Client: The target is PCu(A)C, a copper chaperone from Pseudomonadota, with this sequence: MIRALARPALLGAALLATGLAGCGEAPVLRVDHAYVRLSAVKGNPSAAYFTVHGGPAATRLLSVTSPFVVKSELHASMQHNGAAMMMPERAIDVPAKAELTFAPGGRHAMFYDVNESVKPGGRIPLVFTFADNSRIEVTAPVIAAGDSAPKE

The starting nanobody is: QVQLVESGGGLVQAGGSLRLSCTASGRTSSLYAVAWFRQAPGKERDRVSAIYLKVDLTWYHDSVKGRFTISRDNAKNTVYLQMNSLKPEDTAVYYCAALKKLKGFGVESYDYWGQGTQVTVSS

Computed backbone of the complex, before any changes:
Amino acid sequence: MIRALARPALLGAALLATGLAGCGEAPVLRVDHAYVRLSAVKGNPSAAYFTVHGGPAATRLLSVTSPFVVKSELHASMQHNGAAMMMPERAIDVPAKAELTFAPGGRHAMFYDVNESVKPGGRIPLVFTFADNSRIEVTAPVIAAGDSAPKE
Amino acid sequence: QVQLVESGGGLVQAGGSLRLSCTASGRTSSLYAVAWFRQAPGKERDRVSAIYLKVDLTWYHDSVKGRFTISRDNAKNTVYLQMNSLKPEDTAVYYCAALKKLKGFGVESYDYWGQGTQVTVSS
Repeated sequence: MIRALARPALLGAALLATGLAGCGEAPVLRVDHAYVRLSAVKGNPSAAYFTVHGGPAATRLLSVTSPFVVKSELHASMQHNGAAMMMPERAIDVPAKAELTFAPGGRHAMFYDVNESVKPGGRIPLVFTFADNSRIEVTAPVIAAGDSAPKE
Repeated sequence: QVQLVESGGGLVQAGGSLRLSCTASGRTSSLYAVAWFRQAPGKERDRVSAIYLKVDLTWYHDSVKGRFTISRDNAKNTVYLQMNSLKPEDTAVYYCAALKKLKGFGVESYDYWGQGTQVTVSS
């Protein structure tokens, strides 16, 4: 009588744990680790670096802008005849749940004519615009050309 | 939950100066930015200057750079626009606006608006 063994429920519980844990999360489109490296040479473009975390659906990053930057472009490395080249892109694909790092030597945003009020050691407001017209706003640290990238 | 009141508008001759004030009341401690916009008759409302309180940066439209200065007095919850070397082209209704959270730069992004104050620059 003690082995009435209503233990099929244990198997159901294990299946629920594996299924629900994987499906229950709601990823959120977000940006972190943003920073701007100012050019050492007046008139040369500066660069913005950051990480884009994809949300529940695929999208595209269309622009990274600031009220303190006259013009910005997205750049990505691509293969051309077996050589890597940095090429301007109108948009960068962001797959669902992806982690897309914009780092030196890879993808970045090129910033032209950064306002002189923006100094190393300061901060700059950035707006990330995506294909669904959603906007993500971050405040990014600003570093000089020779500085180490900010730690988290 | 934030109210903005402008003052200091009026009639002035070209080359003159005015100082606009924007006094905020209510839950002002969370404001990200305060900006001045202006609208001349038949024109769109344009941003003239902004102060980004959370990052301590100021922005000026090219048409006013060097002539206008935005500043703040946190103790009085007041933002000023000092307008020097005024031109007839500066004639407009000037609006103070406040931004709770950085979400953009234009008119559509600002959460709170004052009633506007008329500035008229005669030649």

Where does it sit?

Consultant: It is modelled against strands bearing target Arg123, Pro125, Glu137 and Thr139, and a loop bearing Pro67 and Phe68. Numbering runs sequentially along each chain, without an antibody scheme. All structures and effects come from computer prediction, with nothing measured in a lab. Each variant is compared with the template, the best design so far.

Client: Mutations are always in the nanobody. What about p.Ser109Ala, where the CDR3 serine grazes target Arg135?

Consultant: Predicted binding is unchanged, so the template stays. Alanine makes no lasting contact, and the hydroxyl seems dispensable.

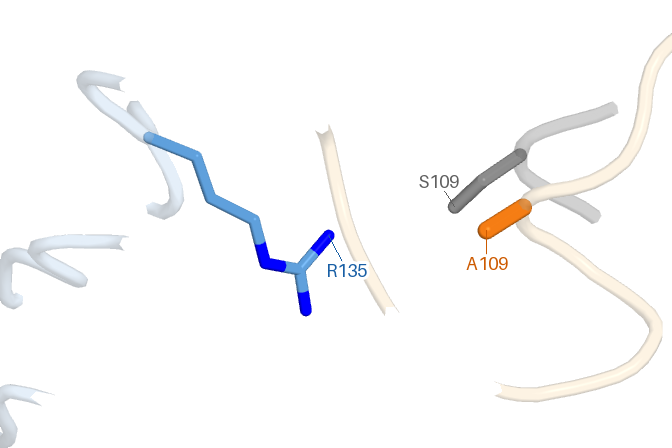
The p.Ser109Ala mutation near target Arg135, with the old side chain gray, the new one orange and target residues blue. In every panel, a dashed line is a polar contact in that particular model; the description keeps to bonds found in a majority of the models.

Client: CDR3's Leu102 rests against target Pro125 and Glu137, and its backbone hydrogen-bonds to Glu137. What does p.Leu102Pro do?

Consultant: It reduces predicted binding, and leucine stays. The variant cannot be placed reliably. Proline lacks a backbone NH and restricts the loop's shape, either of which could disrupt that bond.

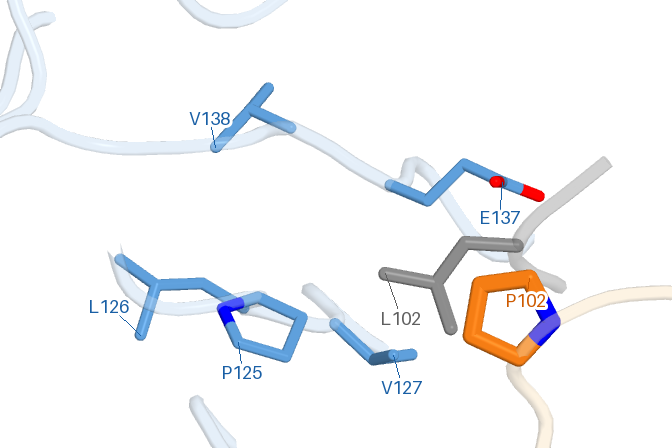
The p.Leu102Pro mutation with target Pro125, Val127 and Glu137.

Client: How about p.Leu57Arg with p.Gly104Asn? Leu57 in CDR2 lies against target Phe68, and Gly104 in CDR3 brushes target Arg135.

Consultant: Predicted binding is reduced, with no dependable arrangement of the complex, so neither is kept. A charge at a hydrophobic contact could be responsible, as could losing glycine's flexibility.

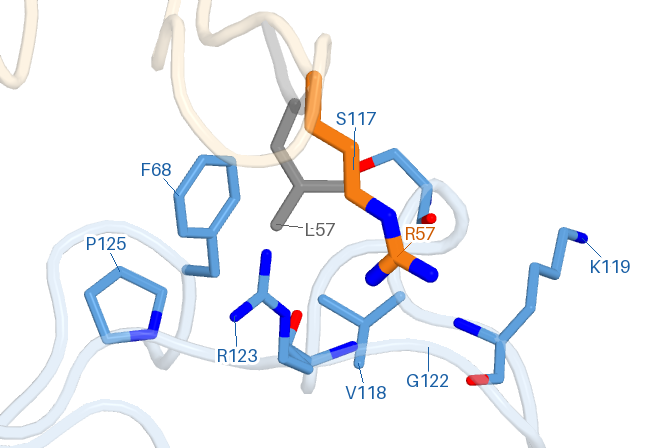
The p.Leu57Arg mutation, overlaid on the template's pose, with target Phe68, Val118 and Arg123.

Client: Tyr52 in CDR2 leans on target Pro67 and Phe68. And p.Tyr52Trp?

Consultant: Tryptophan reduces predicted binding and is dropped. The nanobody's position becomes uncertain, perhaps because the double ring is too bulky here.

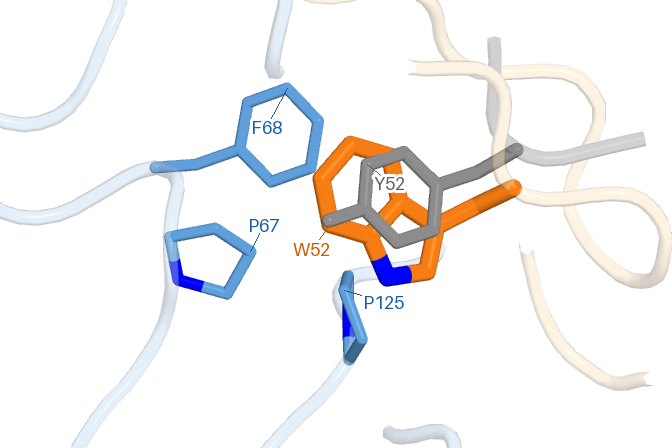
The p.Tyr52Trp mutation with target Pro67, Phe68 and Pro125.

Client: What of p.Lys54Phe? This CDR2 lysine hydrogen-bonds to target Arg123 through its backbone.

Consultant: Predicted binding is reduced, so lysine remains. No trustworthy placement emerges, and since phenylalanine could make the same backbone bond, the contacts don't explain the loss.

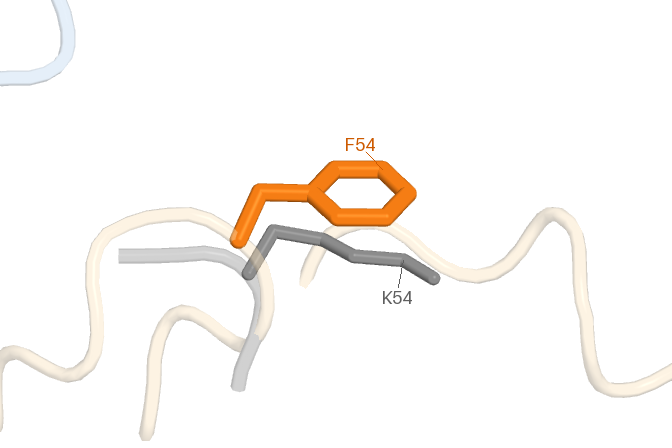
The p.Lys54Phe mutation, with no target residue near enough to draw.

Client: In CDR1, Tyr32 just reaches target Pro125 and Thr139. How does p.Tyr32Trp fare?

Consultant: Predicted binding is improved, making this the template. Trp32 lies against target Pro125, Glu137 and Thr139, and hydrogen-bonds to Glu137. The broader indole probably covers the strand surface better while offering its NH to the glutamate.

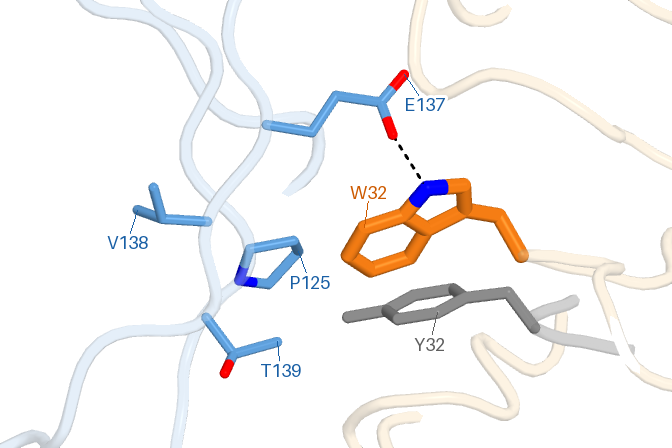
The p.Tyr32Trp mutation with target Pro125, Glu137, Val138 and Thr139.

Client: Take p.Val55Asp with p.Leu57Met, both in CDR2. Val55 nestles against target Arg123, Pro125 and Thr139, and Leu57 against Phe68.

Consultant: Together they greatly reduce predicted binding, and both are discarded. The complex has no reliable geometry. Burying aspartate's charge against proline could be costly, but methionine's share cannot be separated out.

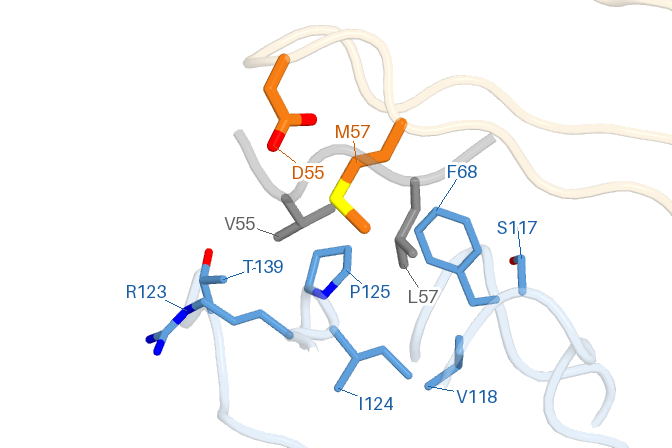
The p.Val55Asp and p.Leu57Met mutations with target Phe68, Arg123, Pro125 and Thr139.

Client: Lys101 in CDR3 has a glancing contact with target Glu137. What happens with p.Lys101Arg?

Consultant: Predicted binding improves, and arginine joins the template. It forms a salt bridge with Glu137, plausibly through its longer reach. Nanobody Leu57 also gains contact with target Val118, while Leu102 leaves Pro125, so the bridge need not be the cause.

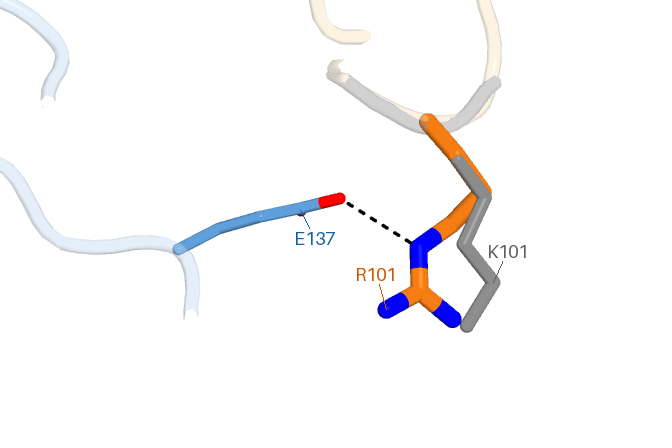
The p.Lys101Arg mutation with target Glu137.

Client: And p.Trp32Tyr with p.Val55Asp? Trp32 covers target Pro125, Glu137 and Thr139, with its hydrogen bond, while Val55 touches Arg123, Ile124, Pro125 and Thr139.

Consultant: Predicted binding is sharply reduced, and the template stands. The nanobody finds no convincing position. Both mutations alter contacts around Pro125 and Thr139, so either could be responsible.

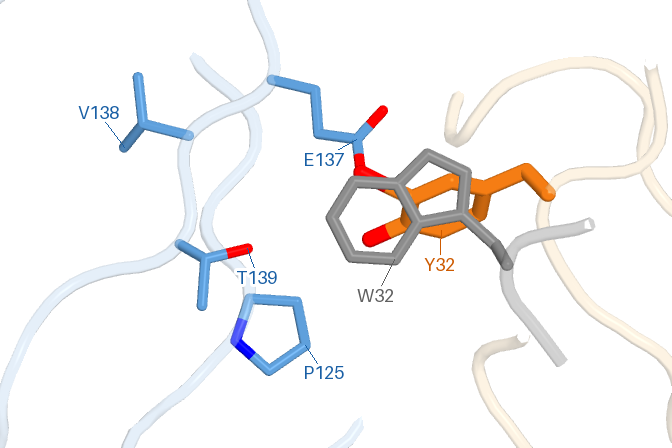
The p.Trp32Tyr mutation with target Pro125, Glu137, Val138 and Thr139.

Client: What about p.Arg101Ala, at the salt bridge with target Glu137?

Consultant: Predicted binding is essentially unchanged, and the template keeps arginine. Alanine only skims Glu137, so the bridge apparently adds little. Why lysine fares worse than arginine remains unclear.

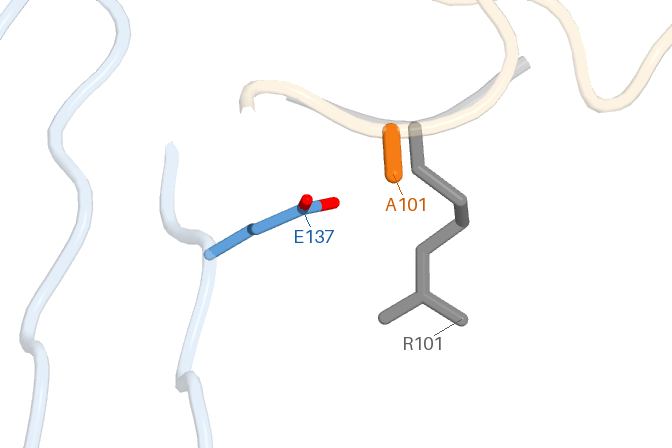
The p.Arg101Ala mutation with target Glu137.

Client: Consider p.Tyr52Phe with p.Lys103Arg. Tyr52 meets target Pro67 and Phe68, and Lys103 in CDR3 grazes Arg135.

Consultant: The pair improves predicted binding and is carried forward. Both new residues make the same contacts as the old, leaving the gain unexplained. Shedding a hydroxyl might suit the nonpolar patch, but neither mutation can be credited alone.

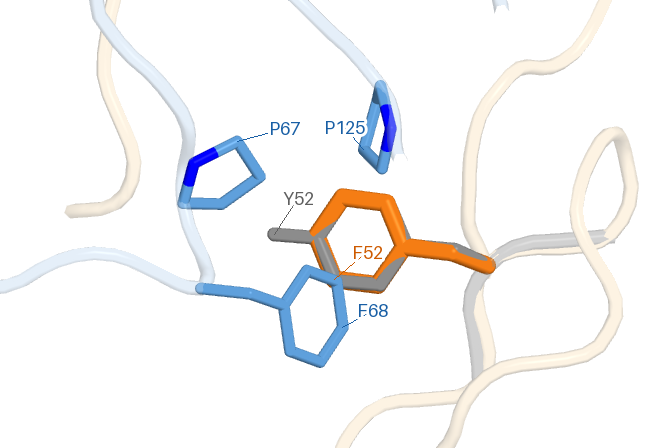
The p.Tyr52Phe mutation with target Pro67, Phe68 and Pro125.

Client: How do p.Trp59Leu and p.Val107Ala do together? Trp59 in CDR2 sits against target Phe68, and Val107 in CDR3 has no persistent target contact.

Consultant: Predicted binding is improved, and both enter the template. Leu59 keeps Phe68 and adds target Asn115, while Ala107 stays off the target. The smaller leucine may fit better between those loop residues, though alanine could contribute indirectly.

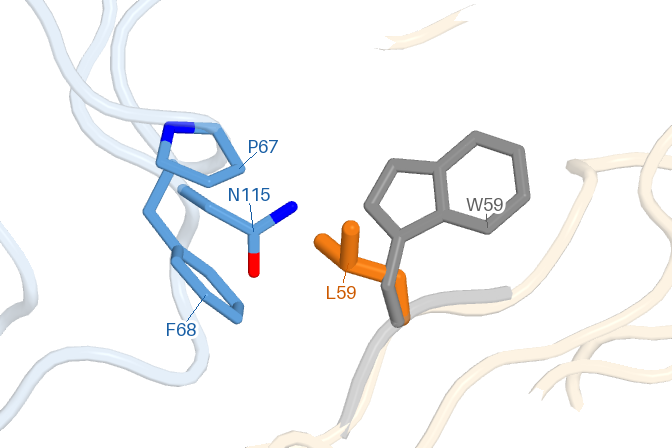
The p.Trp59Leu mutation with target Pro67, Phe68 and Asn115.

Client: What about p.Trp32Met with p.Leu59Met? Trp32 spans target Pro125, Glu137 and Thr139, and Leu59 meets Phe68 and Asn115.

Consultant: A large reduction in predicted binding rules them out. Met32 loses the hydrogen bond and merely brushes Glu137, while Met59 retains only Phe68. More contact disappears at position 32, which suggests, without isolating it, that the ring matters.

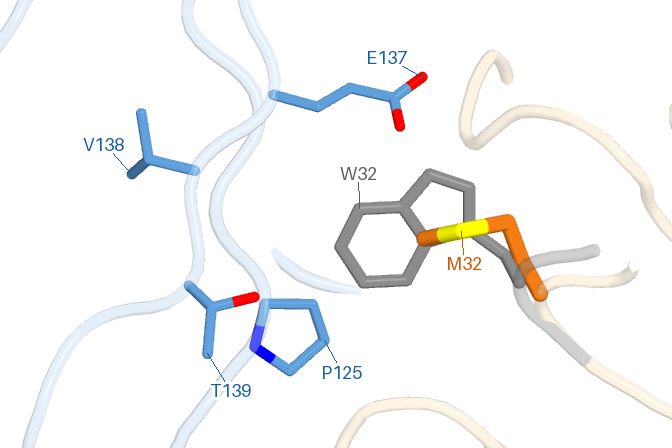
The p.Trp32Met mutation with target Pro125, Glu137, Val138 and Thr139.

Client: Phe105 in CDR3 rests on target Ser66 and Pro67. What comes of p.Phe105Ala?

Consultant: Predicted binding is improved, so alanine goes into the template. It makes no sustained target contact, so contacts alone don't account for the gain. Perhaps the ring hinders the loop from settling.

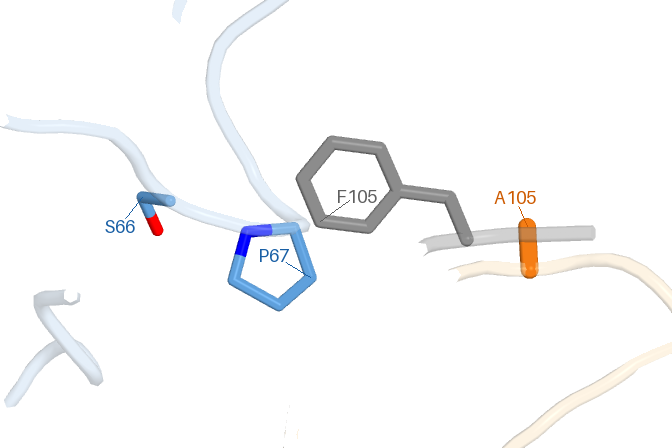
The p.Phe105Ala mutation with target Ser66 and Pro67.

Client: And p.Phe52Met, where the ring lies against target Pro67 and Phe68?

Consultant: Predicted binding is greatly reduced, and Phe52 stays. The variant has no credible placement. A flexible chain probably cannot replace a flat ring against proline and phenylalanine, and the tryptophan result suggests that ring size matters too.

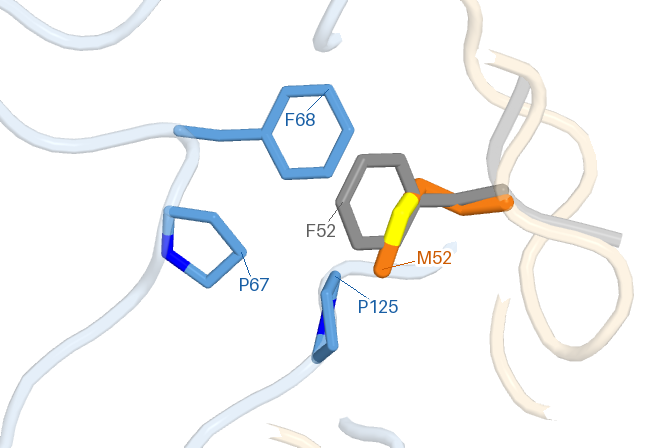
The p.Phe52Met mutation with target Pro67, Phe68 and Pro125.

Client: Thr58 in CDR2 makes a backbone hydrogen bond to target Ser117. What does p.Thr58His do?

Consultant: It leaves predicted binding about unchanged, and threonine is retained. His58 lightly touches target Phe68, Asn115 and Ser117 without that bond, and nanobody Leu59 loses Asn115. These edge contacts seem exchangeable.

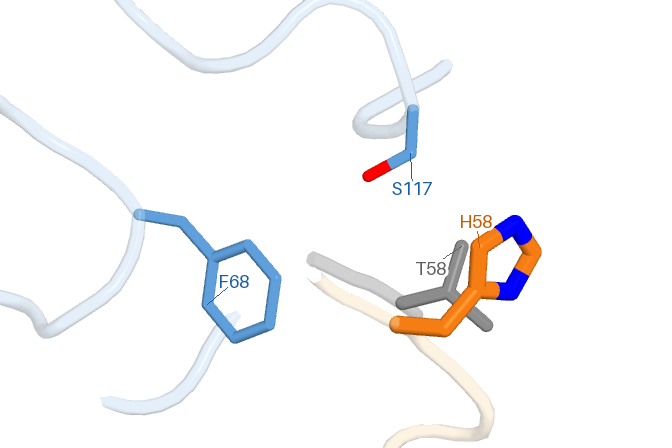
The p.Thr58His mutation with target Phe68 and Ser117.

Client: What about p.Trp32Tyr alone? Trp32 still covers target Pro125, Glu137 and Thr139 and hydrogen-bonds to Glu137.

Consultant: Predicted binding is greatly reduced, so tryptophan remains. Tyr32 holds only Pro125, and nanobody Leu102's new contacts with target Pro67 and Pro125 don't compensate. Tyrosine seemingly cannot supply indole's coverage and bonding geometry. It might therefore explain the earlier loss alongside p.Val55Asp by itself.

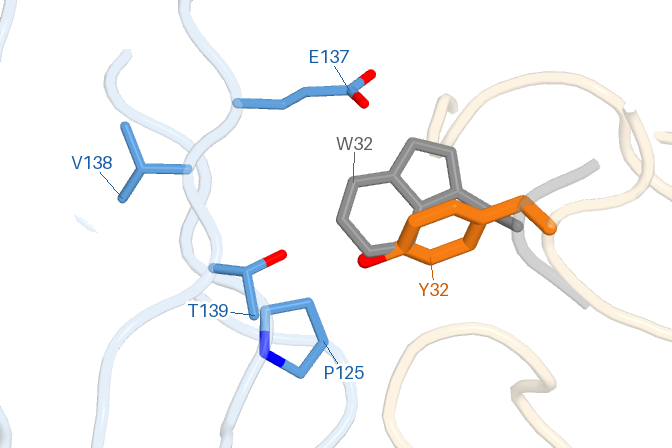
The p.Trp32Tyr mutation with target Pro125, Glu137, Val138 and Thr139.

Client: And p.Trp32Asn, starting from those same contacts?

Consultant: Predicted binding is reduced, though less than with tyrosine, and the template holds. Asn32 keeps the hydrogen bond to Glu137 but none of the packing. Nanobody Val55 loses target Thr139 and Leu57 loses Val118, while Leu102 gains Pro125. Both the bond and the ring's surface appear to count.

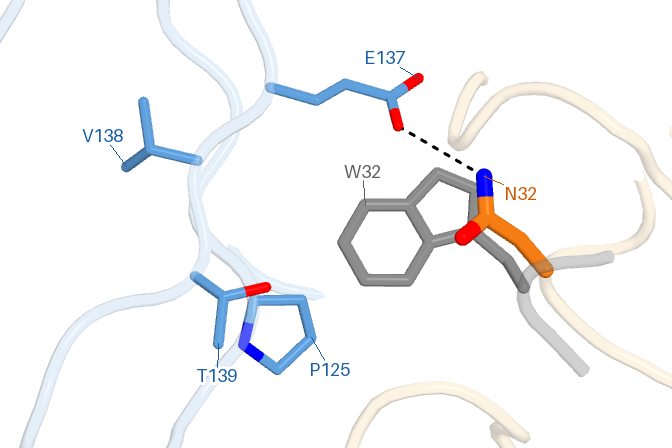
The p.Trp32Asn mutation with target Pro125, Glu137, Val138 and Thr139.

Client: Which design is best overall?

Consultant: The one carrying p.Tyr32Trp, p.Tyr52Phe, p.Trp59Leu, p.Lys101Arg, p.Lys103Arg, p.Phe105Ala and p.Val107Ala. Its predicted binding is greatly improved over the start, and its interface is modelled with confidence. Its sequence is: QVQLVESGGGLVQAGGSLRLSCTASGRTSSLWAVAWFRQAPGKERDRVSAIFLKVDLTLYHDSVKGRFTISRDNAKNTVYLQMNSLKPEDTAVYYCAALKRLRGAGAESYDYWGQGTQVTVSS

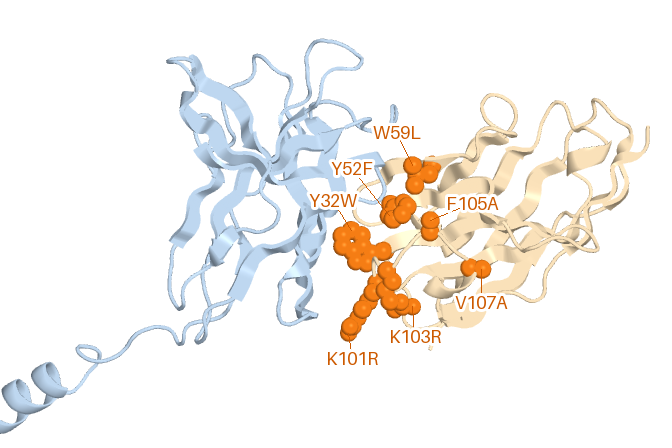
The final complex, with the target pale blue, the nanobody pale orange and side chains that differ from the start as orange spheres.

Client: What does this target want from a binder?

Consultant: On the strands, the predictions favor tryptophan at nanobody position 32, covering target Pro125 and Thr139 while hydrogen-bonding to Glu137. Beside it, they favor keeping the small hydrophobic Val55 against target Arg123, Ile124, Pro125 and Thr139. Nanobody Leu102 adds packing with target Val127 and Glu137, plus backbone bonds to Arg135 and Glu137.

Around target Pro67 and Phe68, they favor a single aromatic ring at nanobody position 52, with leucines at 57 and 59 extending to target Val118 and Asn115. Alanine is preferred to phenylalanine at 105, while 58, 101 and 109 tolerate the alternatives tried.

They disfavor tyrosine or asparagine at 32, tryptophan or methionine at 52, phenylalanine at 54 and proline at 102. Charges at 55 and 57 and methionine at 32 also look risky, though these appear only alongside other mutations.